Designing a small protein binder for flagellar FliJ

The target is the flagellar protein FliJ: MQKSPISTLIELAEKNSDEAAKRLGKTIHAHEETEKQLQLLLQYRDDYQQRFQDGAAKGLSAAQYGNFISFICKLDGAVDGQKQVVRDAEYKITMARTVWQESEKKRLSYNTLHGRTQTALQKKEAKRDQKNTDEHAARSFFYKR

The starting binder is: DLEEALRRLADGDPELVRSARAFYEYFDPSIDPERAVPLALRLQGAGVTPEEFEEAARFLREQ

Predicted starting complex, target first:
Amino acid sequence: MQKSPISTLIELAEKNSDEAAKRLGKTIHAHEETEKQLQLLLQYRDDYQQRFQDGAAKGLSAAQYGNFISFICKLDGAVDGQKQVVRDAEYKITMARTVWQESEKKRLSYNTLHGRTQTALQKKEAKRDQKNTDEHAARSFFYKR
Amino acid sequence: DLEEALRRLADGDPELVRSARAFYEYFDPSIDPERAVPLALRLQGAGVTPEEFEEAARFLREQ
């Protein structure tokens, strides 16, 4: 089979698509981790707030109230920061998906072209093989007569 | 063990180790050190000191 420039382009396109798919997978995994971290922060914040409310019903010192106000404000800030990290990770998925989609589009177009080229080459080889066989049989018949 | 894992994950930062330990102990056994350190770092970035984190942990244990 004759090697063609389209075969080289297909190999490159497959490599690029594989790399883009790996990068996309990494962004999805990273996003999952940022979501897990957000949920842990929310759980910690909710538990701390609930236990403070329960303790306040029994009476807390002025120092305990001060510590709560200071800590919960910072904890809210951490939650907001983590929400932004999650949004950034979602954006990275979108960017990586676009890159992967473009690489897949290119790969599919080259594979379509390759299929047409291979079909045409196979038809050409089949016609050549049939012609050679017909010519060989004709020569043998005439000379053996 | 926990201390060696936290130290490696925190890149030897002793204040981050303190904060991560307090956070890990609150969630134990529901969390591992690999998640505790990034969470502690997030709180540190929000201005939480290791002392504040440890005091919150004491409050949670006592309630």

All structures and effects on binding described here are computer predictions, not laboratory measurements.

Problem: In round 1, what follows from changing the binder's Phe23 to Leu, Phe27 to Tyr and Arg35 to Leu?

Solution: The combination is expected to hurt. Leu23 still meets target Tyr44. Tyr27 hydrogen-bonds to the backbone of target Leu40 but leaves Gln43, and Leu35 loses arginine's salt bridge to target Glu33. Any of these substitutions could be responsible, and none is kept.

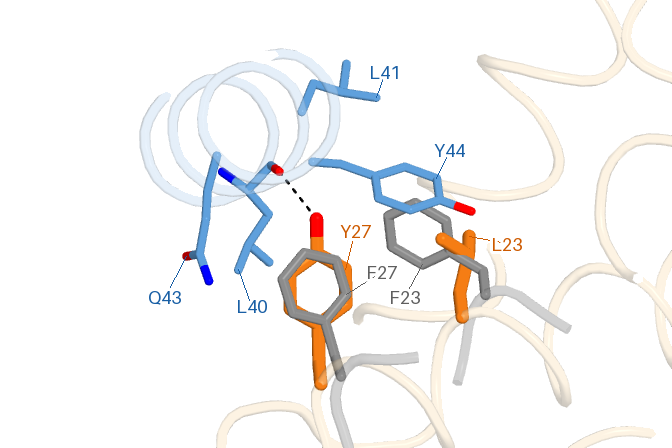
Phe27 to Tyr and Phe23 to Leu near target Leu40 and Tyr44, with old side chains gray, new ones orange and target residues blue. In every panel, a dashed line is a polar contact in that particular model; the text counts only contacts that most of the models share.

Problem: What if Phe59 goes to Trp and Leu60 to Met, in the binder's fourth helix?

Solution: The pair is predicted to be neutral. Trp59 covers the same target residues as phenylalanine: Tyr48, Arg51 and Phe52. Met60 preserves leucine's contacts and adds target Asp47. Similar chemistry seems to do a similar job, and the starting design stays.

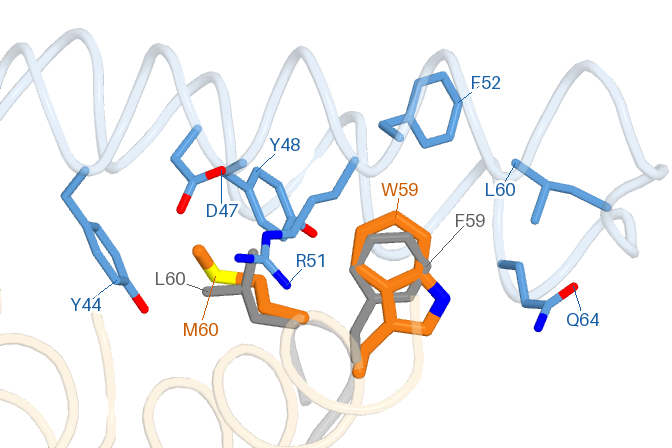
Leu60 to Met and Phe59 to Trp beside target Tyr44, Tyr48, Arg51 and Phe52.

Problem: How does the binder respond to Arg35 to Gln with Arg61 to Tyr?

Solution: No real change is expected, so neither is adopted. Gln35 gives up the salt bridge to target Glu33, while position 61 hardly meets the target in either form. Arg35 also sits near the positive target Lys36, so repulsion may offset that bridge's value.

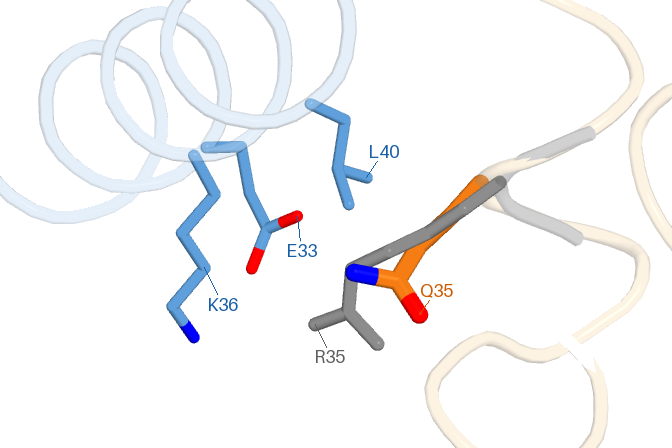
Arg35 to Gln near target Glu33, Lys36 and Leu40.

Problem: What about Arg42 to Lys and Leu43 to Arg, in the third helix?

Solution: These are predicted to be strongly deleterious, leaving no reliable binding pose. Arg42 had touched target Ala78 and hydrogen-bonded to Gln82, while Leu43 lay against target Leu41. A charge in that nonpolar spot is a plausible cause, though lysine may contribute.

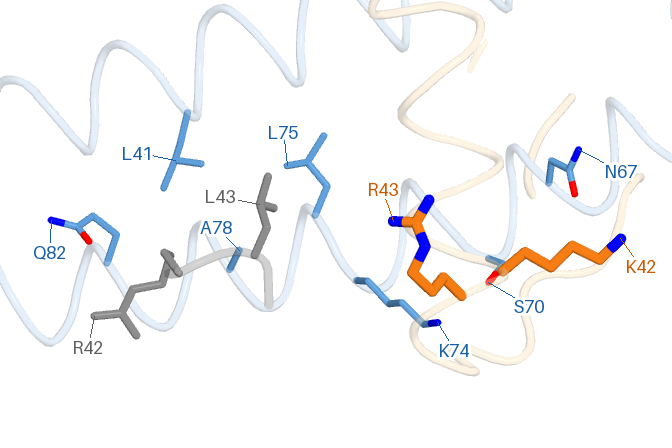
Arg42 to Lys and Leu43 to Arg, overlaid on the earlier pose near target Leu41, Ala78 and Gln82.

Problem: How do Gly47 to Asp and Phe59 to Tyr fare?

Solution: They are expected to hurt badly, and the binder cannot be placed with confidence. The backbone of Gly47, in a loop, had hydrogen-bonded to target Lys74. Glycine may permit a turn that other residues strain, although the hydroxyl added at 59 cannot be excluded.

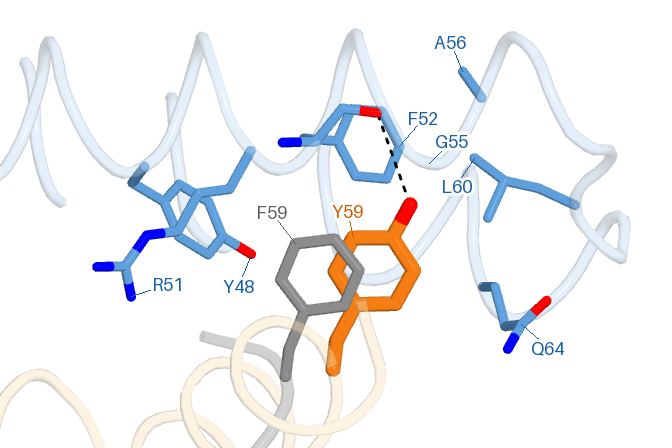
Phe59 to Tyr beside target Tyr48, Arg51 and Phe52.

Problem: What comes of Pro14 to Glu, Pro38 to Ala and Val48 to Ile?

Solution: The trio is predicted to be beneficial and becomes the best design so far. Position 14 stays away from the target, and 38 only grazes target Gln37. Ile48, like valine, rests on target Phe71 and Lys74. Binder Arg42 gains packing against target Leu41 and Gln82, while Leu43 draws back. Isoleucine may fill its site better, and removing prolines may steady the helices, but the credit cannot be divided.

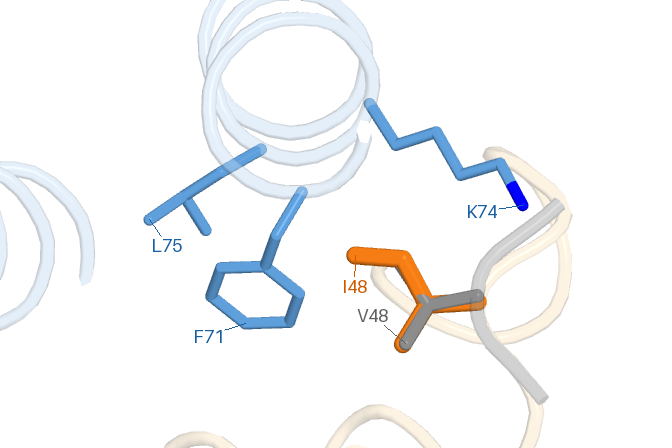
Val48 to Ile against target Phe71, Lys74 and Leu75.

Problem: On this new background, what do Phe27 to Tyr, Arg42 to Ser and Phe59 to Trp do?

Solution: A large loss in binding is predicted. Ser42 retains target Leu41 but cannot reach Ala78, Gly81 or Gln82. Tyr27 moves from target Leu40 and Gln43 to Tyr44 and Asp47, and binder Tyr26 loses its hold on those two. Trp59 keeps its neighbors, so suspicion falls on the other substitutions.

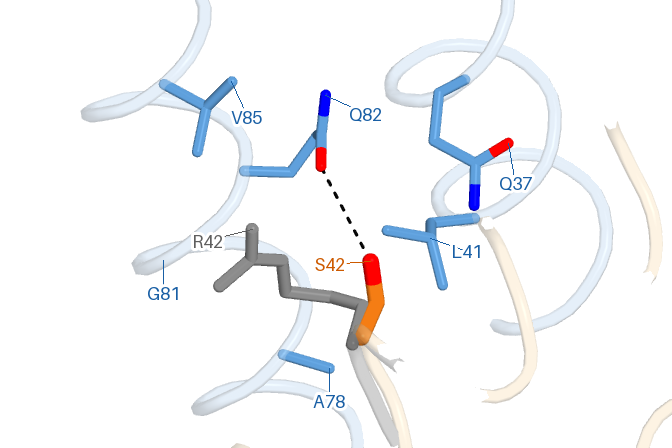
Arg42 to Ser near target Leu41, Ala78, Gly81 and Gln82.

Problem: Suppose Ile48 goes to Tyr, Phe59 to Ser and Gln63 to Asn. What then?

Solution: This set is expected to hurt severely, with no dependable pose. It alters the binder's contacts with target Phe71, Phe52 and Arg51 all at once. Tyrosine may be too bulky for isoleucine's place beside target Phe71, but that is only one candidate explanation.

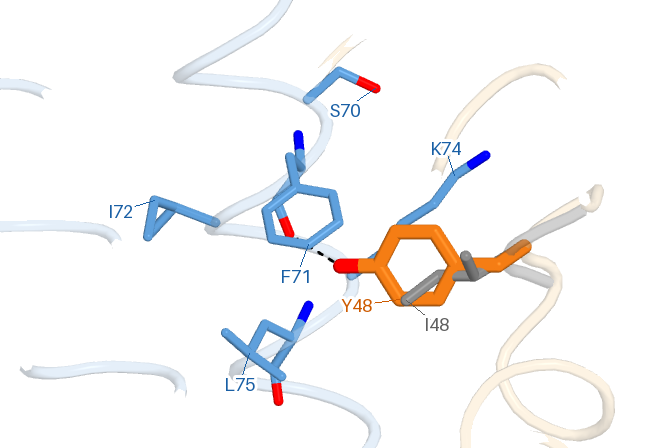
Ile48 to Tyr near target Phe71, Lys74 and Leu75.

Problem: What is the effect of Phe27 to Tyr with Leu39 to Ala?

Solution: The prediction is strongly deleterious. Tyr27 again takes over the hydrogen bond from binder Tyr26 to target Asp47. Ala39 only brushes target Gln37, Leu40 and Leu41, which leucine had covered. The new hydrogen bond merely replaces an old one, while nonpolar packing is lost.

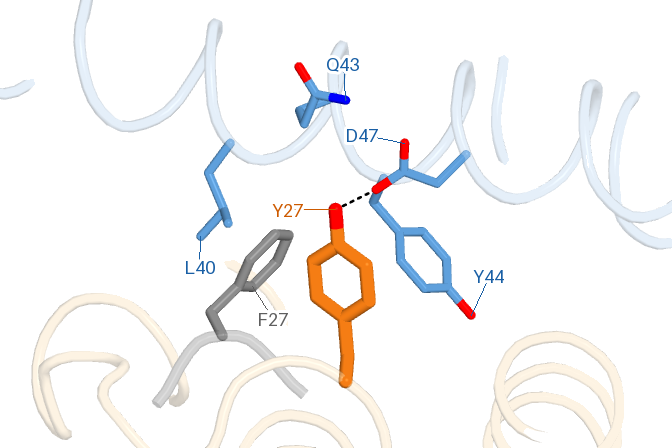
Phe27 to Tyr near target Leu40, Tyr44 and Asp47, with the old binder overlaid on the new pose.

Problem: Where do Ile48 to Asp, Ala56 to Val and Gln63 to Ala lead?

Solution: They are expected to hurt greatly, and no trustworthy pose emerges. Binder Ile48 and Ala56 had both touched target Phe71. Aspartate might seem a partner for target Lys74, but it probably suits the neighboring aromatic ring poorly. Valine could also crowd the site.

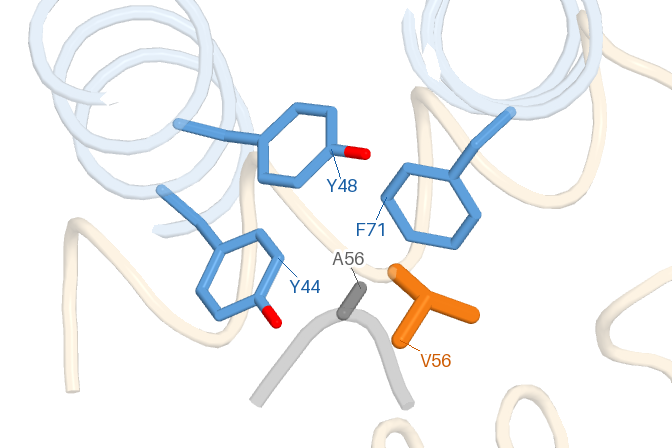
Ala56 to Val, overlaid on the earlier pose near target Tyr44, Tyr48 and Phe71.

Problem: And Ala38 to Ser with Ile48 to Arg?

Solution: Here the predicted effect is highly deleterious, with the binder's placement uncertain. Ala38 had scarcely met the target, which makes Arg48 the likelier cause. It would put a positive charge beside target Lys74 and remove a compact nonpolar partner for Phe71.

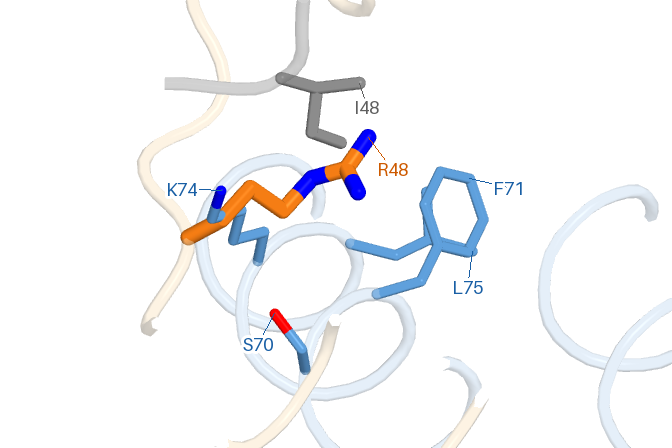
Ile48 to Arg, overlaid on the earlier pose near target Phe71 and Lys74.

Problem: What happens with Leu39 to Tyr, Ile48 to Thr and Phe59 to Leu?

Solution: Binding is expected to suffer heavily, and no convincing pose remains. Tyr39 may overfill leucine's space by target Leu40 and Leu41. Threonine resembles the original valine at 48 in shape but brings a hydroxyl toward target Phe71. Their effects cannot be separated from that of Leu59.

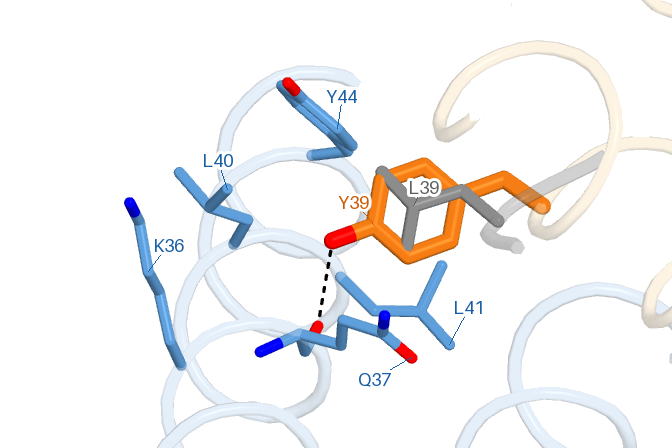
Leu39 to Tyr near target Gln37, Leu40 and Leu41.

Problem: How does the design take Phe27 to Asp, Arg61 to Glu and Gln63 to Asn?

Solution: These substitutions are predicted to be very deleterious. Asp27 largely abandons target Leu40 and Gln43, and binder Phe23 loses target Tyr44. Glu61 has no lasting contact, and Asn63 slips from target Arg51. Trading a ring for a small charged group at 27 probably weakens the surrounding hydrophobic cluster.

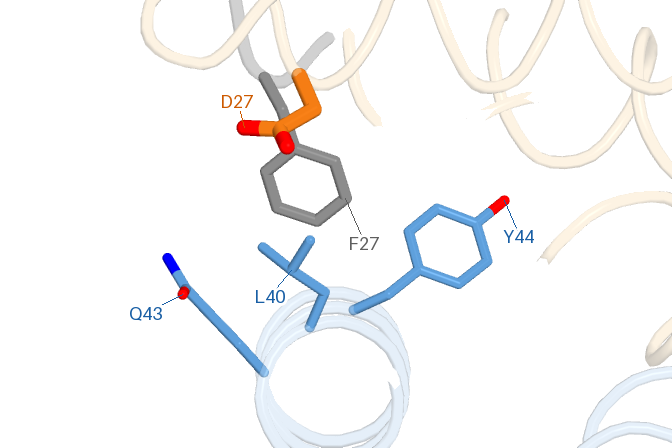
Phe27 to Asp near target Leu40, Gln43 and Tyr44.

Problem: What do Ala56 to Thr and Phe59 to Asp bring?

Solution: Together they are predicted to be neutral and are not kept. Asp59 gives up the ring's packing on target Tyr48, Arg51 and Phe52. Thr56 retains target Tyr48 and Phe71 and adds a hydrogen bond to Tyr44, as does the backbone of binder Ala57. Either these gains compensate or the ring at 59 matters less than its contacts suggest.

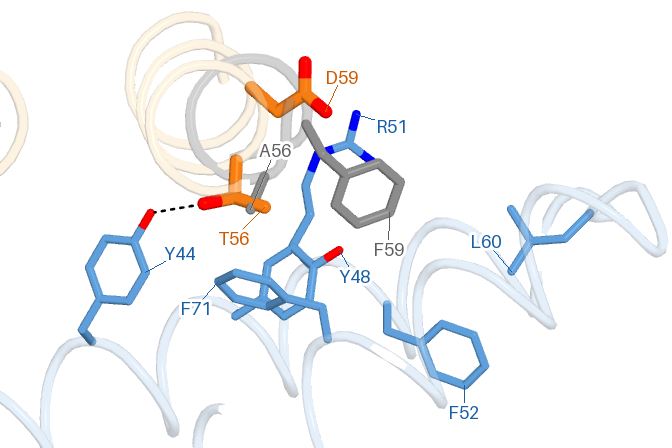
Ala56 to Thr and Phe59 to Asp near target Tyr44, Tyr48, Arg51 and Phe71.

Problem: What results from Arg35 to Leu with Leu60 to Gln?

Solution: The pair is expected neither to help nor to hurt, leaving the best design so far unchanged. Leu35 keeps its packing but loses the salt bridge to target Glu33. Gln60 still lies against target Tyr44, Tyr48 and Arg51, trading a backbone hydrogen bond to Arg51 for bonds to Tyr44 and Asp47. Gains and losses may cancel.

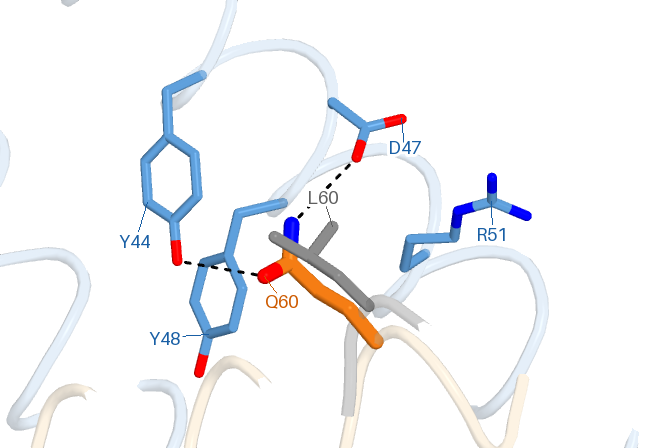
Leu60 to Gln among target Tyr44, Asp47, Tyr48 and Arg51.

Problem: What should we expect of Arg42 to His, Leu60 to Ala and Glu62 to Gln?

Solution: They are predicted to be deleterious. His42 hydrogen-bonds to the backbone of target Ala78 but loses Leu41, Gly81 and the hydrogen bond to Gln82. Ala60 keeps only target Arg51, and position 62 is peripheral throughout. Shorter side chains at 42 and 60 seem to leave useful surface uncovered.

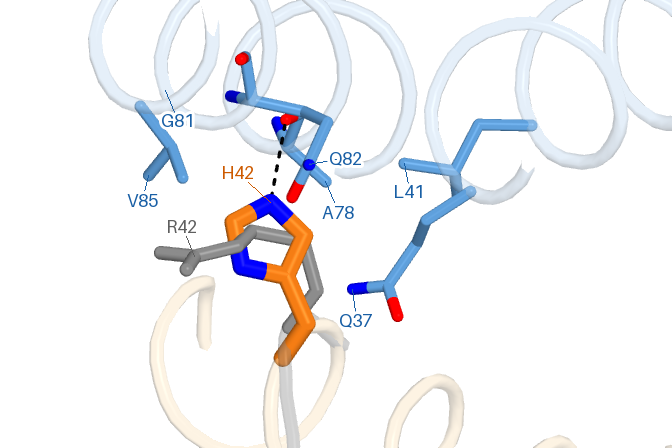
Arg42 to His near target Leu41, Ala78 and Gln82.

Problem: How about Ala38 to Lys, Phe59 to Trp and Leu60 to Ile?

Solution: This combination is expected to hurt. Lys38 gains contact with target Gln37, but Trp59 shifts from target Tyr48 and Arg51 toward the target's own Leu60. Binder Ile60 loses target Tyr44, Asp47 and the backbone hydrogen bond to Arg51. Since Trp59 was tolerated beside Met60, isoleucine's branching near the backbone may be the difficulty.

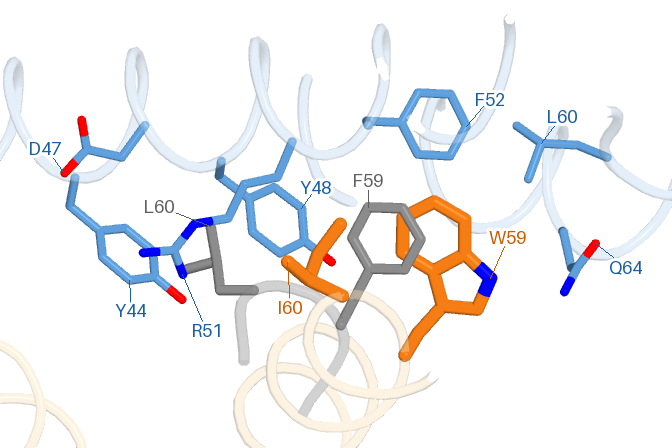
Leu60 to Ile and Phe59 to Trp near target Tyr48, Arg51, Phe52 and Leu60.

Problem: What do Ala57 to Ile and Leu60 to Gln do together?

Solution: They are expected to help, and both join the best design so far. Gln60 again hydrogen-bonds to target Tyr44 and Asp47 while packing against Tyr48 and Arg51, a mixed surface that plausibly suits a long side chain with a polar tip. Ile57, like alanine, only skims target Tyr44, so contacts do not explain its role. Gln60 was neutral alongside Leu35, so the gain may depend on Ile57, on retaining Arg35, or on both.

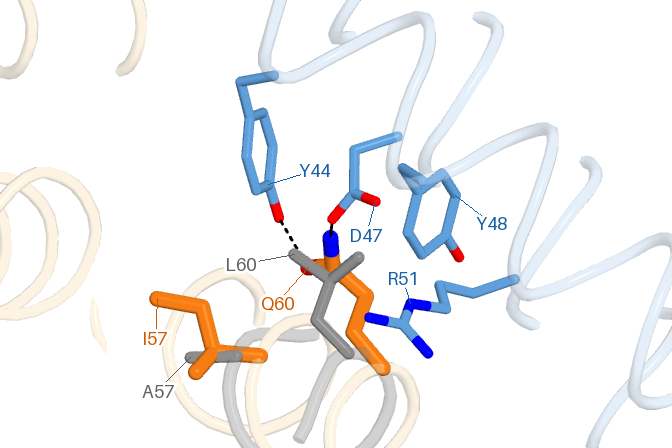
Leu60 to Gln and Ala57 to Ile near target Tyr44, Asp47, Tyr48 and Arg51.

Problem: What follows from Leu43 to Lys and Gly47 to Ile?

Solution: Both together are predicted to be strongly deleterious, yielding no credible pose, and are dropped. Leu43 had only lightly touched target Leu41, Leu75 and Ala78, and Gly47 had grazed Lys74. Such slight contacts explain little, but a charge among nonpolar neighbors or a strained loop could.

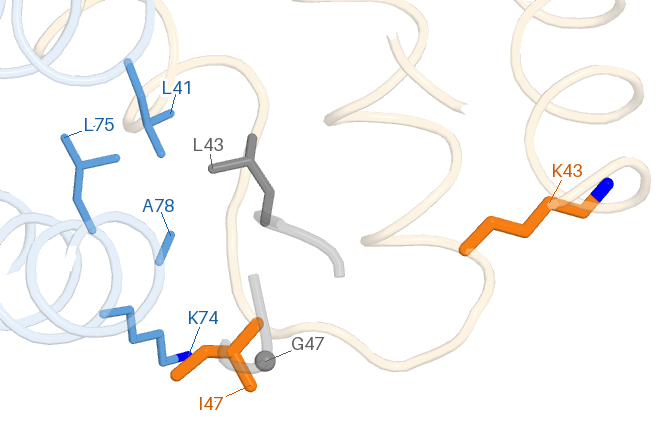
Leu43 to Lys and Gly47 to Ile, overlaid on the earlier pose near target Leu41, Lys74, Leu75 and Ala78.

The best design overall carries Pro14 to Glu, Pro38 to Ala, Val48 to Ile, Ala57 to Ile and Leu60 to Gln. It is predicted to bind far better than the start, with a confidently modelled interface: DLEEALRRLADGDEELVRSARAFYEYFDPSIDPERAVALALRLQGAGITPEEFEEAIRFQREQ

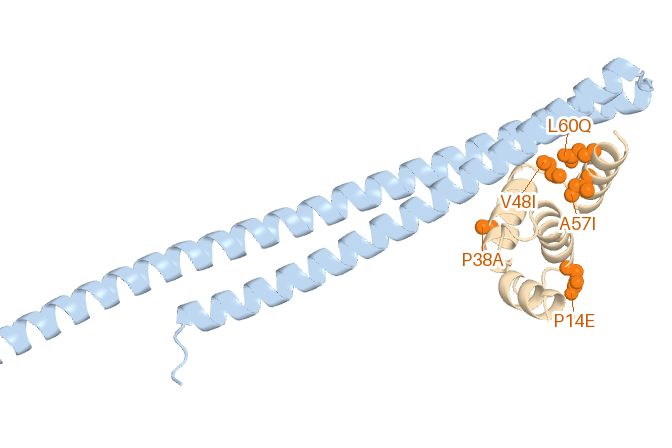
The final complex, with the target pale blue, the binder pale orange and the substituted side chains as orange spheres.

So what does FliJ want from a binder? The predictions favor a hydrophobic center, with binder Phe27 and Leu39 on target Leu40, Phe23 and Phe53 on target Tyr44, and a compact nonpolar residue such as Ile48 on target Phe71 and Lys74. Around it they favor polar groups with enough reach: binder Tyr26 to target Asp47, Gln60 to target Tyr44 and Asp47, Glu52 to target Lys74, and Arg42 across target Leu41 and Gln82. Binder positions 35 and 59 appear more forgiving.

Since substitutions always came in groups, the cautions are inferences. The predictions argue against positive charge at binder position 43, replacing Gly47, and polar or bulky residues at 48. They also disfavor tyrosine or aspartate at 27, alanine or tyrosine at 39, shorter side chains at 42, and alanine or isoleucine at 60.